The target was a DUF736 domain-containing protein.

Target sequence: MIDIGSFQQSGDGYVGTLTTLSTTAELTFEPFERQSDKAPDFRILHAGREVGGAWRRQSKAGVAFLSVAIQDPSFPCPVRAALFQPRTPKSKSWPLVWDRSGTRD

Starting minibinder sequence: SWRAIDVDAIIATGNPDLIFRAFMRLIDILENEDGLSGGDIKRIEDRIDTLFEVVRPLLAEMEARKAKKKKNN

The two are predicted to dock like this:
Amino acid sequence: MIDIGSFQQSGDGYVGTLTTLSTTAELTFEPFERQSDKAPDFRILHAGREVGGAWRRQSKAGVAFLSVAIQDPSFPCPVRAALFQPRTPKSKSWPLVWDRSGTRD
Amino acid sequence: SWRAIDVDAIIATGNPDLIFRAFMRLIDILENEDGLSGGDIKRIEDRIDTLFEVVRPLLAEMEARKAKKKKNN
């Protein structure tokens, strides 16, 4: 599991950065009105263009996190990650955590 | 299939990458597979929750390693 980004709440969504070996990209998680049960709760924008989606999830203890999927032609396969709540009281940064092993087949 | 994911065995490995992979794969199954019964959905959700409680301290360890490495620089 690898930390590949840092996000903060902004309005009803999130804004932050995705860091790869070749790129640091600013991403926006924009809330959007769902059209189906499988539609994401957020669309993910880079420079105004949609690159993915995020789904709200909640644990039984009531702890919210996001399931994240991002696609780009430079990726060998879609990036699957989770956006977790800050782990310390002082932080407002939501870590984006990547499943590196999930991209291998 | 989600039934092949042995959560107890994966947690027993203590391997953060295997634990997080199982967590993410179960979520992906809930989000993308059609035809899951209500009982199967509940079983998958219970397993995700079990893994989440193991992932939480792993996140704290990951953050602590980043802070330690930053101070050493």

All structures here were modelled rather than measured, so every effect on binding is a prediction.

With M24→R, I27→F and F52→Y, the first mutant was predicted to bind far less tightly than the starting design. All three binder positions had made nonpolar contacts. On helix 2, M24 had rested against the target's R80, A81 and D99, and I27 against its R57 and F65. On helix 3, F52 had sat among the target's S59, V63, F65 and F84. The mutant could not be placed reliably, so its contacts were unknown. Extra bulk or polarity may have spoiled a close fit, but no single substitution could be blamed. The starting sequence remained the working design.

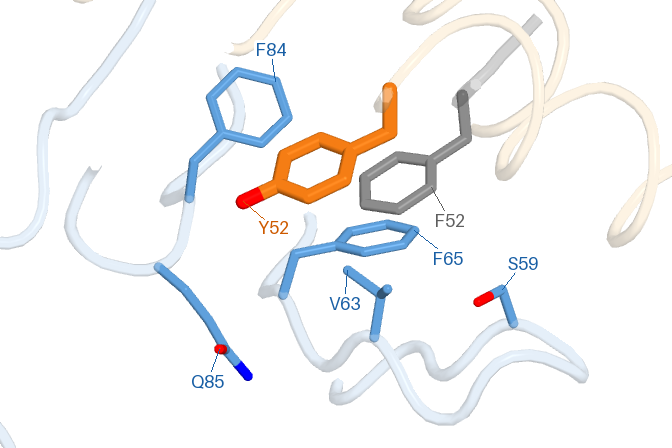
F52→Y beside target S59, V63, F65 and F84, with the old side chain in gray, the new one in orange and target residues in blue. Throughout, dashed lines are the polar contacts of just the one model drawn; the text goes by what most predictions agree on, which may be fewer bonds.

The mutant carrying N15→D, T50→S and R65→E showed neither gain nor loss in predicted binding, and was set aside. Binder position 15 lay in a loop and the other two on helix 3. None held a lasting contact with the target before or after, which probably explained why even a charge reversal was tolerated.

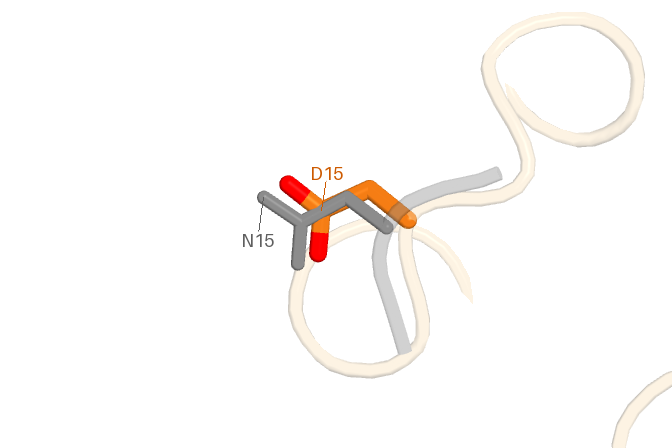
N15→D, with no target residue near enough to be drawn.

On the binder's helix 2, I27→V weakened predicted binding and was not kept. Isoleucine had reached both R57 and F65 of the target, whereas valine, one carbon smaller, reached only F65. Elsewhere, binder P16 and L58 left target M1, and the backbone of binder E33 lost its hydrogen bond to target K38. The extra reach of isoleucine seemed to help seat the helix.

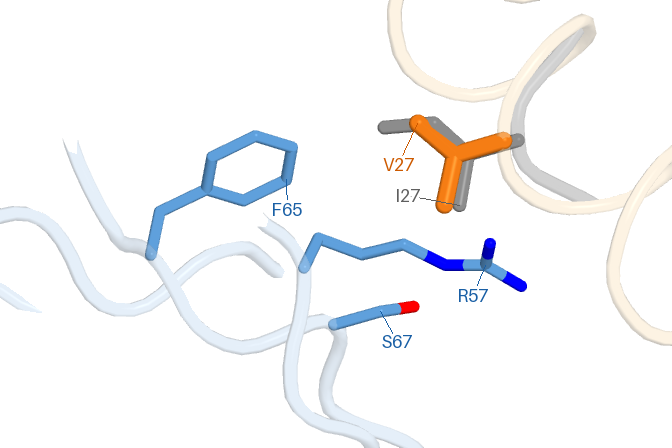
I27→V beside target R57, F65 and S67.

Introduced together into the working design, D28→Q, E45→P and E53→P severely impaired modelled binding and were discarded. Binder D28 had formed a salt bridge with target R80; neutral glutamine still lay against the arginine but could not pair with its charge. Binder E45 and E53 had only grazed target R57 and A61, respectively, and the prolines made no stable contact. Proline, however, lacks the backbone NH that a helix uses for hydrogen bonding, so a disturbed helix 3 was as plausible a cause as the missing salt bridge.

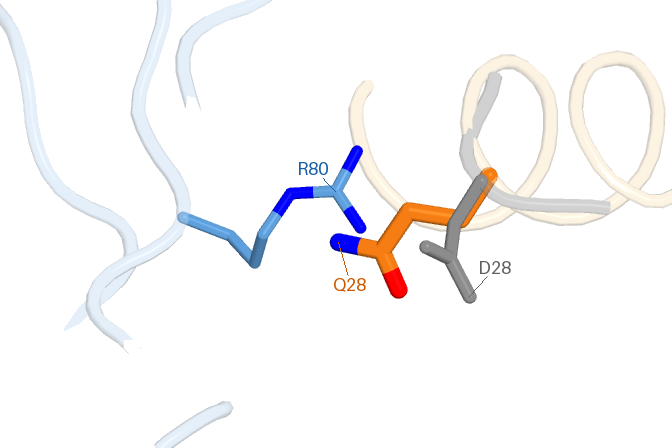
D28→Q beside target R80.

The next substitution was N32→F, on helix 2, and the predicted outcome was no change in binding. Asparagine had made only glancing contact with target K38 and R80. Phenylalanine settled against target W55, and binder D17 gained a salt bridge with target R100. Aromatic rings often pair well, but the added contacts brought no evident benefit, and the working design stayed as it was.

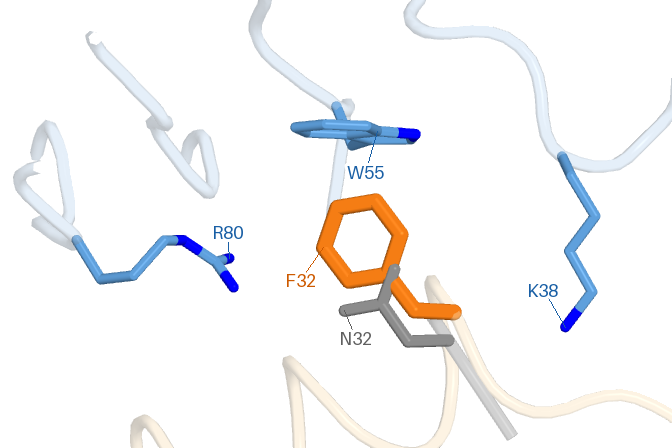
N32→F beside target K38, W55 and R80.

With E31→D, A60→L and M62→A, the binder was expected to bind less tightly, so none was carried forward. On helix 2, E31 had leaned on target W55, hydrogen-bonded to its S67 and formed a salt bridge with its R80. The shorter aspartate kept the first two partners but paired with target R57 instead, and binder M24 also lost touch with target R80. On helix 3, L60 gained a contact with target R87, while A62 gave up methionine's contact with target D3. A looser hold on target R80 may have mattered, although the three effects could not be separated.

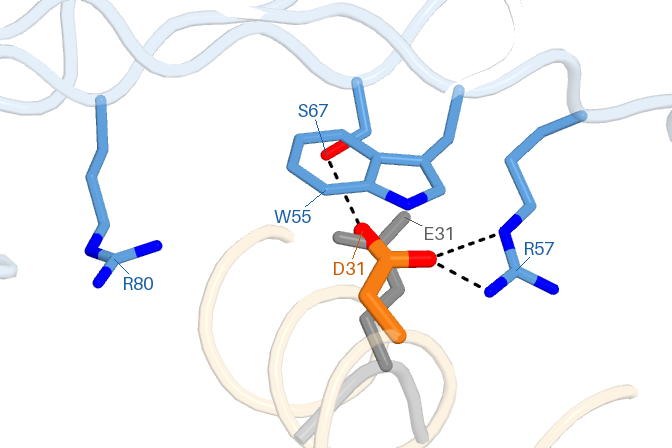
E31→D beside target W55, R57, S67 and R80.

The D28→K, E31→R and E53→Q mutant was dropped, as it was computed to bind far worse. No dependable arrangement of the complex emerged. Binder D28 and E31 had both paired with target R80, whereas binder E53 had scarcely met the target. Placing positive charges where an arginine had found acidic partners probably caused repulsion, though neither reversal was tested alone.

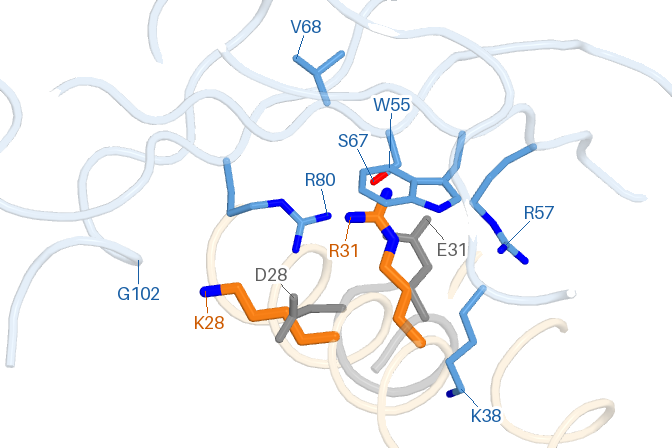
E31→R and D28→K laid onto the earlier design's pose, near target K38, W55, R57, S67 and R80.

Toward the end of the binder's helix 3, K66→E left predicted binding as it was and was not adopted. The lysine's salt bridge with target D3 disappeared, and the new glutamate found no regular partner. Meanwhile, binder E63 came against target R87 and formed a salt bridge there. Either the new pair offset the old one, or neither contributed much.

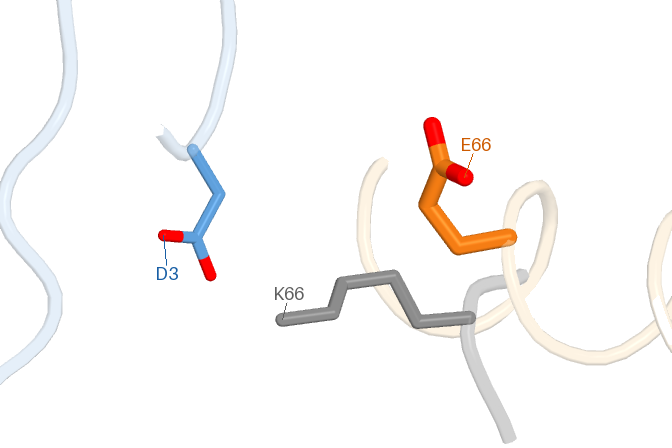
K66→E beside target D3.

Swapped into the working design, E45→N did not alter modelled binding, and the glutamate was retained. Both side chains merely brushed target R57 from helix 3, so removing the charge apparently cost little. A new contact between binder E63 and target R87 brought no net advantage.

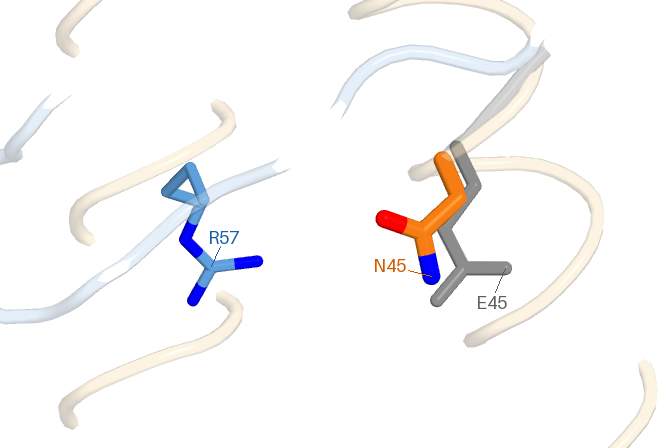
E45→N beside target R57.

A single substitution, F52→M, was then made on helix 3, and the predicted outcome was a decline in binding. Of the target residues surrounding the phenylalanine, S59, V63, F65 and F84, methionine held only F84. New contacts from binder R56 to target V63 and from binder A60 to target R87 did not make up the difference. Both side chains are hydrophobic, so the site seemed to favor the breadth and rigidity of the ring. F52 stayed.

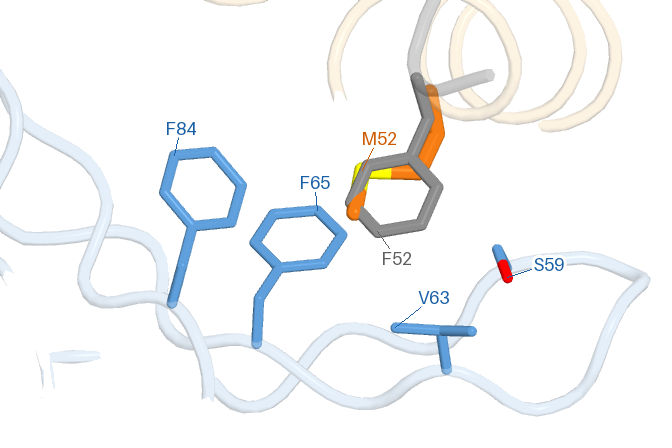
F52→M beside target S59, V63, F65 and F84.

With R56→Y, one turn further along helix 3, the binder was predicted to bind more tightly. Arginine had hardly reached target V63. Tyrosine lay against the target's V63, F84 and R87 and hydrogen-bonded to the backbone of its loop residues Q85, P86 and R87. A ring tipped with a hydroxyl appeared well suited to a spot where nonpolar side chains adjoined available backbone groups. Removing a positive charge near target R87 may also have helped. This mutant became the working design.

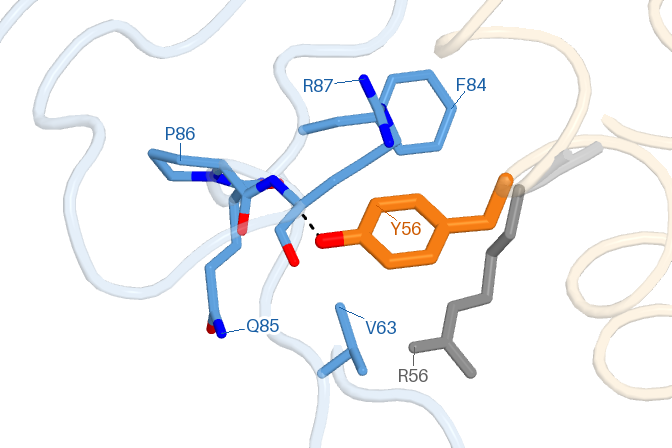
R56→Y beside target V63, F84, Q85, P86 and R87.

The N32→F mutant, remade with Y56 present, gave no predicted gain or loss and was not taken up. Phenylalanine again exchanged a marginal contact with target R80 for packing against target W55, and binder R21 picked up a hydrogen bond to target S101. In both backgrounds, this aromatic contact seemed insufficient by itself.

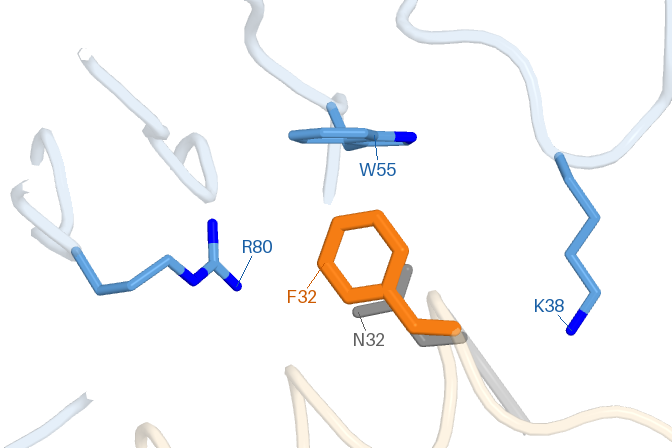
N32→F with target K38, W55 and R80 around it.

Spread over helices 2 and 3, L30→A, N32→F and E63→L strengthened predicted binding, and all three entered the working design. Binder position 30 stayed at the fringe, near target R57, and binder F32 again met target W55. Where glutamate had only skimmed target R87, L63 rested on the target's D3 and P95, a setting that should suit a neutral side chain better than an acid. Binder E45 also gained a salt bridge with target R57, and binder L59 reached target V97, while binder P16, L58 and L59 ceased to pack against target M1. Since N32→F alone had been neutral, the gain presumably needed at least one of its companions, but neither was isolated.

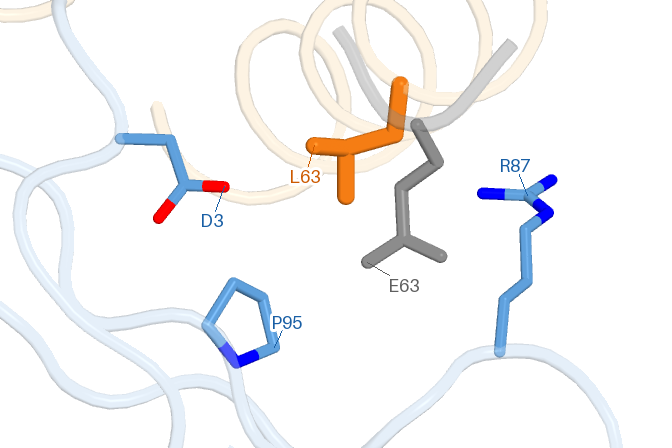
E63→L beside target D3, R87 and P95.

Placed in this working design, N15→D, P57→D and L58→D made no difference to computed binding and were left out. The binder's loop position 15 remained out of contact, and position 58 stayed at the edge of target M1. Binder D57 formed a salt bridge with target R87, but its helix 3 neighbor Y56 lost the hydrogen bond to the backbone of target P86. These effects may have cancelled.

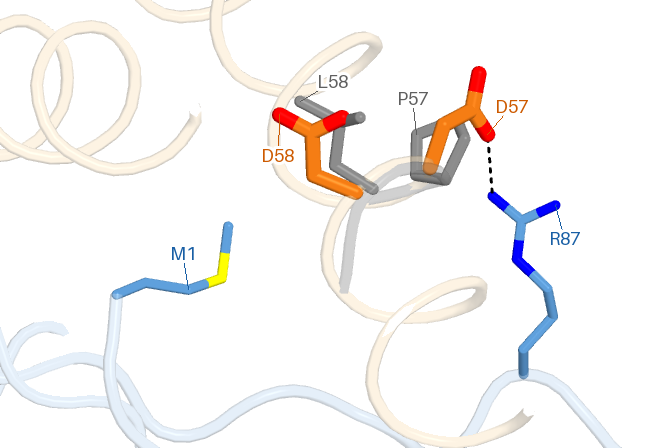
P57→D and L58→D near target M1 and R87.

The binder next received R21→N, M24→L and F52→Q. The outcome was a decline in predicted binding, and the mutant was rejected. N21 kept arginine's contact with target D99, added a hydrogen bond to it and touched target S101. L24 held target A81 but traded the target's R80 for its D99. Q52 hydrogen-bonded to target S59 and surrendered all the packing of the ring. Binder E31 also lost its contacts with target W55, S67 and R80. Given the result with F52→M, the missing ring was a likely contributor, though not a proven one.

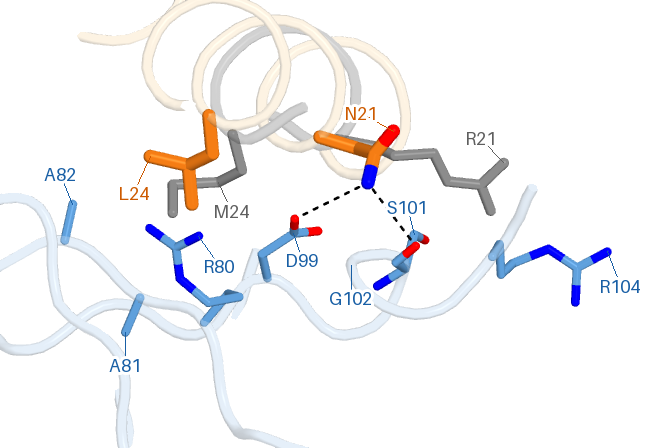
R21→N and M24→L near target R80, A81, D99 and S101.

With E45→Q, the modelled binder held the target about as tightly as before, and the working design was unchanged. The salt bridge to target R57 became a hydrogen bond, which a neutral amide can still supply. Binder I27 regained target F65, while binder D46 and D49 lost their polar links to target K60. As with asparagine earlier, the charge at position 45 looked dispensable.

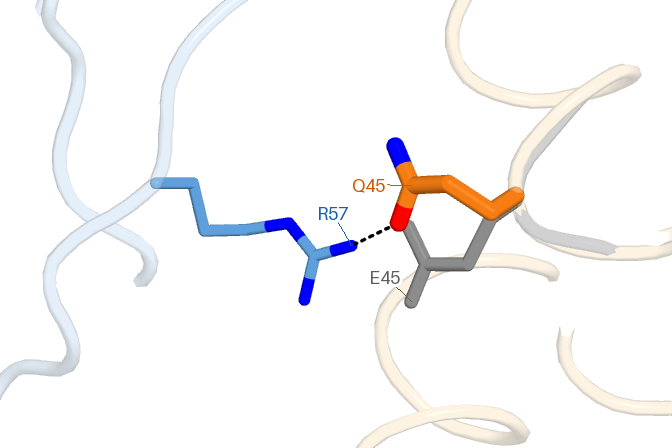
E45→Q beside target R57.

The I27→E mutant was predicted to bind worse and was dropped. Isoleucine had lain against target R57; glutamate kept that contact, added a salt bridge to it and touched target F65. However, binder E31, a turn away, lost its bonds to target S67 and R80 while gaining a hydrogen bond to target W55. Binder V55 also left target F84. Stripping water from a carboxylate and setting it near another acid may have cost more than the new salt bridge returned.

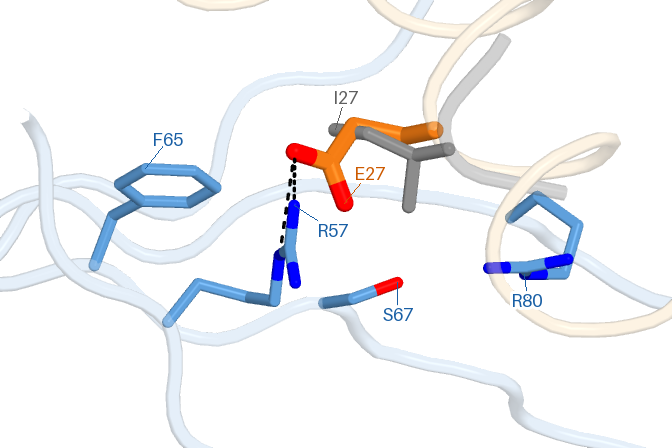
I27→E beside target R57, F65, S67 and R80.

Along the binder's helix 2, D17→L, M24→W and F32→V greatly weakened predicted binding and were not kept. D17 had hydrogen-bonded to the backbone of target M1 and paired with target R100, neither of which a leucine side chain could do. M24 had fitted against target R80 and A81, where tryptophan may have been too large, and F32 had rested on target W55. The mutant's position on the target was too uncertain to show which change mattered.

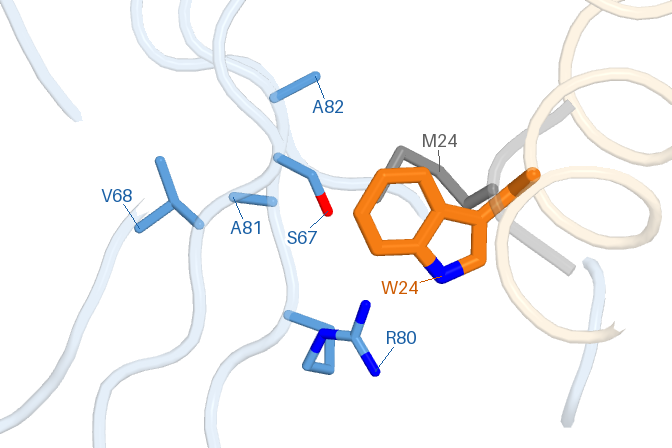
M24→W beside target S67, V68, R80, A81 and A82.

The best design overall therefore carried L30→A, N32→F, R56→Y and E63→L. It was predicted to bind far better than the start, and its interface was modelled with confidence.

Final sequence: SWRAIDVDAIIATGNPDLIFRAFMRLIDIAEFEDGLSGGDIKRIEDRIDTLFEVVYPLLAEMLARKAKKKKNN

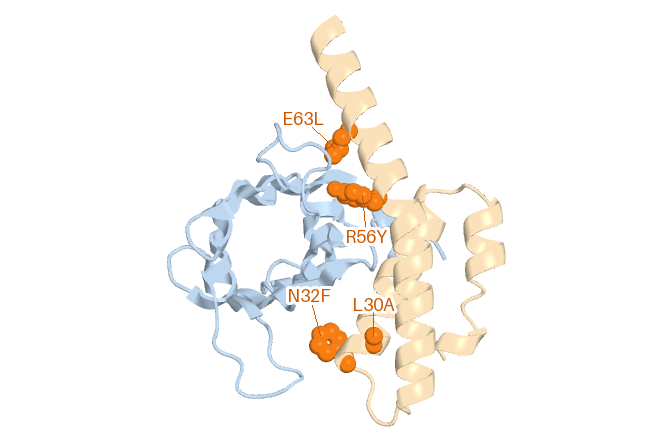
The whole final complex, with the target in pale blue, the binder in pale orange and side chains that differ from the start as orange spheres.

The predictions favored a binder that presented a nonpolar core from helices 2 and 3. Binder F20, F23 and F52 gathered around target F84, with the latter two also covering target F65, although F20 and F23 were never varied. Single substitutions gave the clearest support to phenylalanine at binder position 52, isoleucine at 27 and tyrosine at 56, where one side chain could both pack and bond to the target's backbone. Methionine at 24 was only ever replaced in combination, and alanine at 30, phenylalanine at 32 and leucine at 63 were favored only as a set.

Around that core, the models preferred acids at binder positions 28 and 31, facing target R80, while the charges at binder positions 45 and 66 were negotiable. They argued against shortening or charging I27 and against removing the ring of F52. On the less direct evidence of combined substitutions, they also disfavored positive charges opposite target R80, very large side chains at binder position 24 and new prolines within helix 3.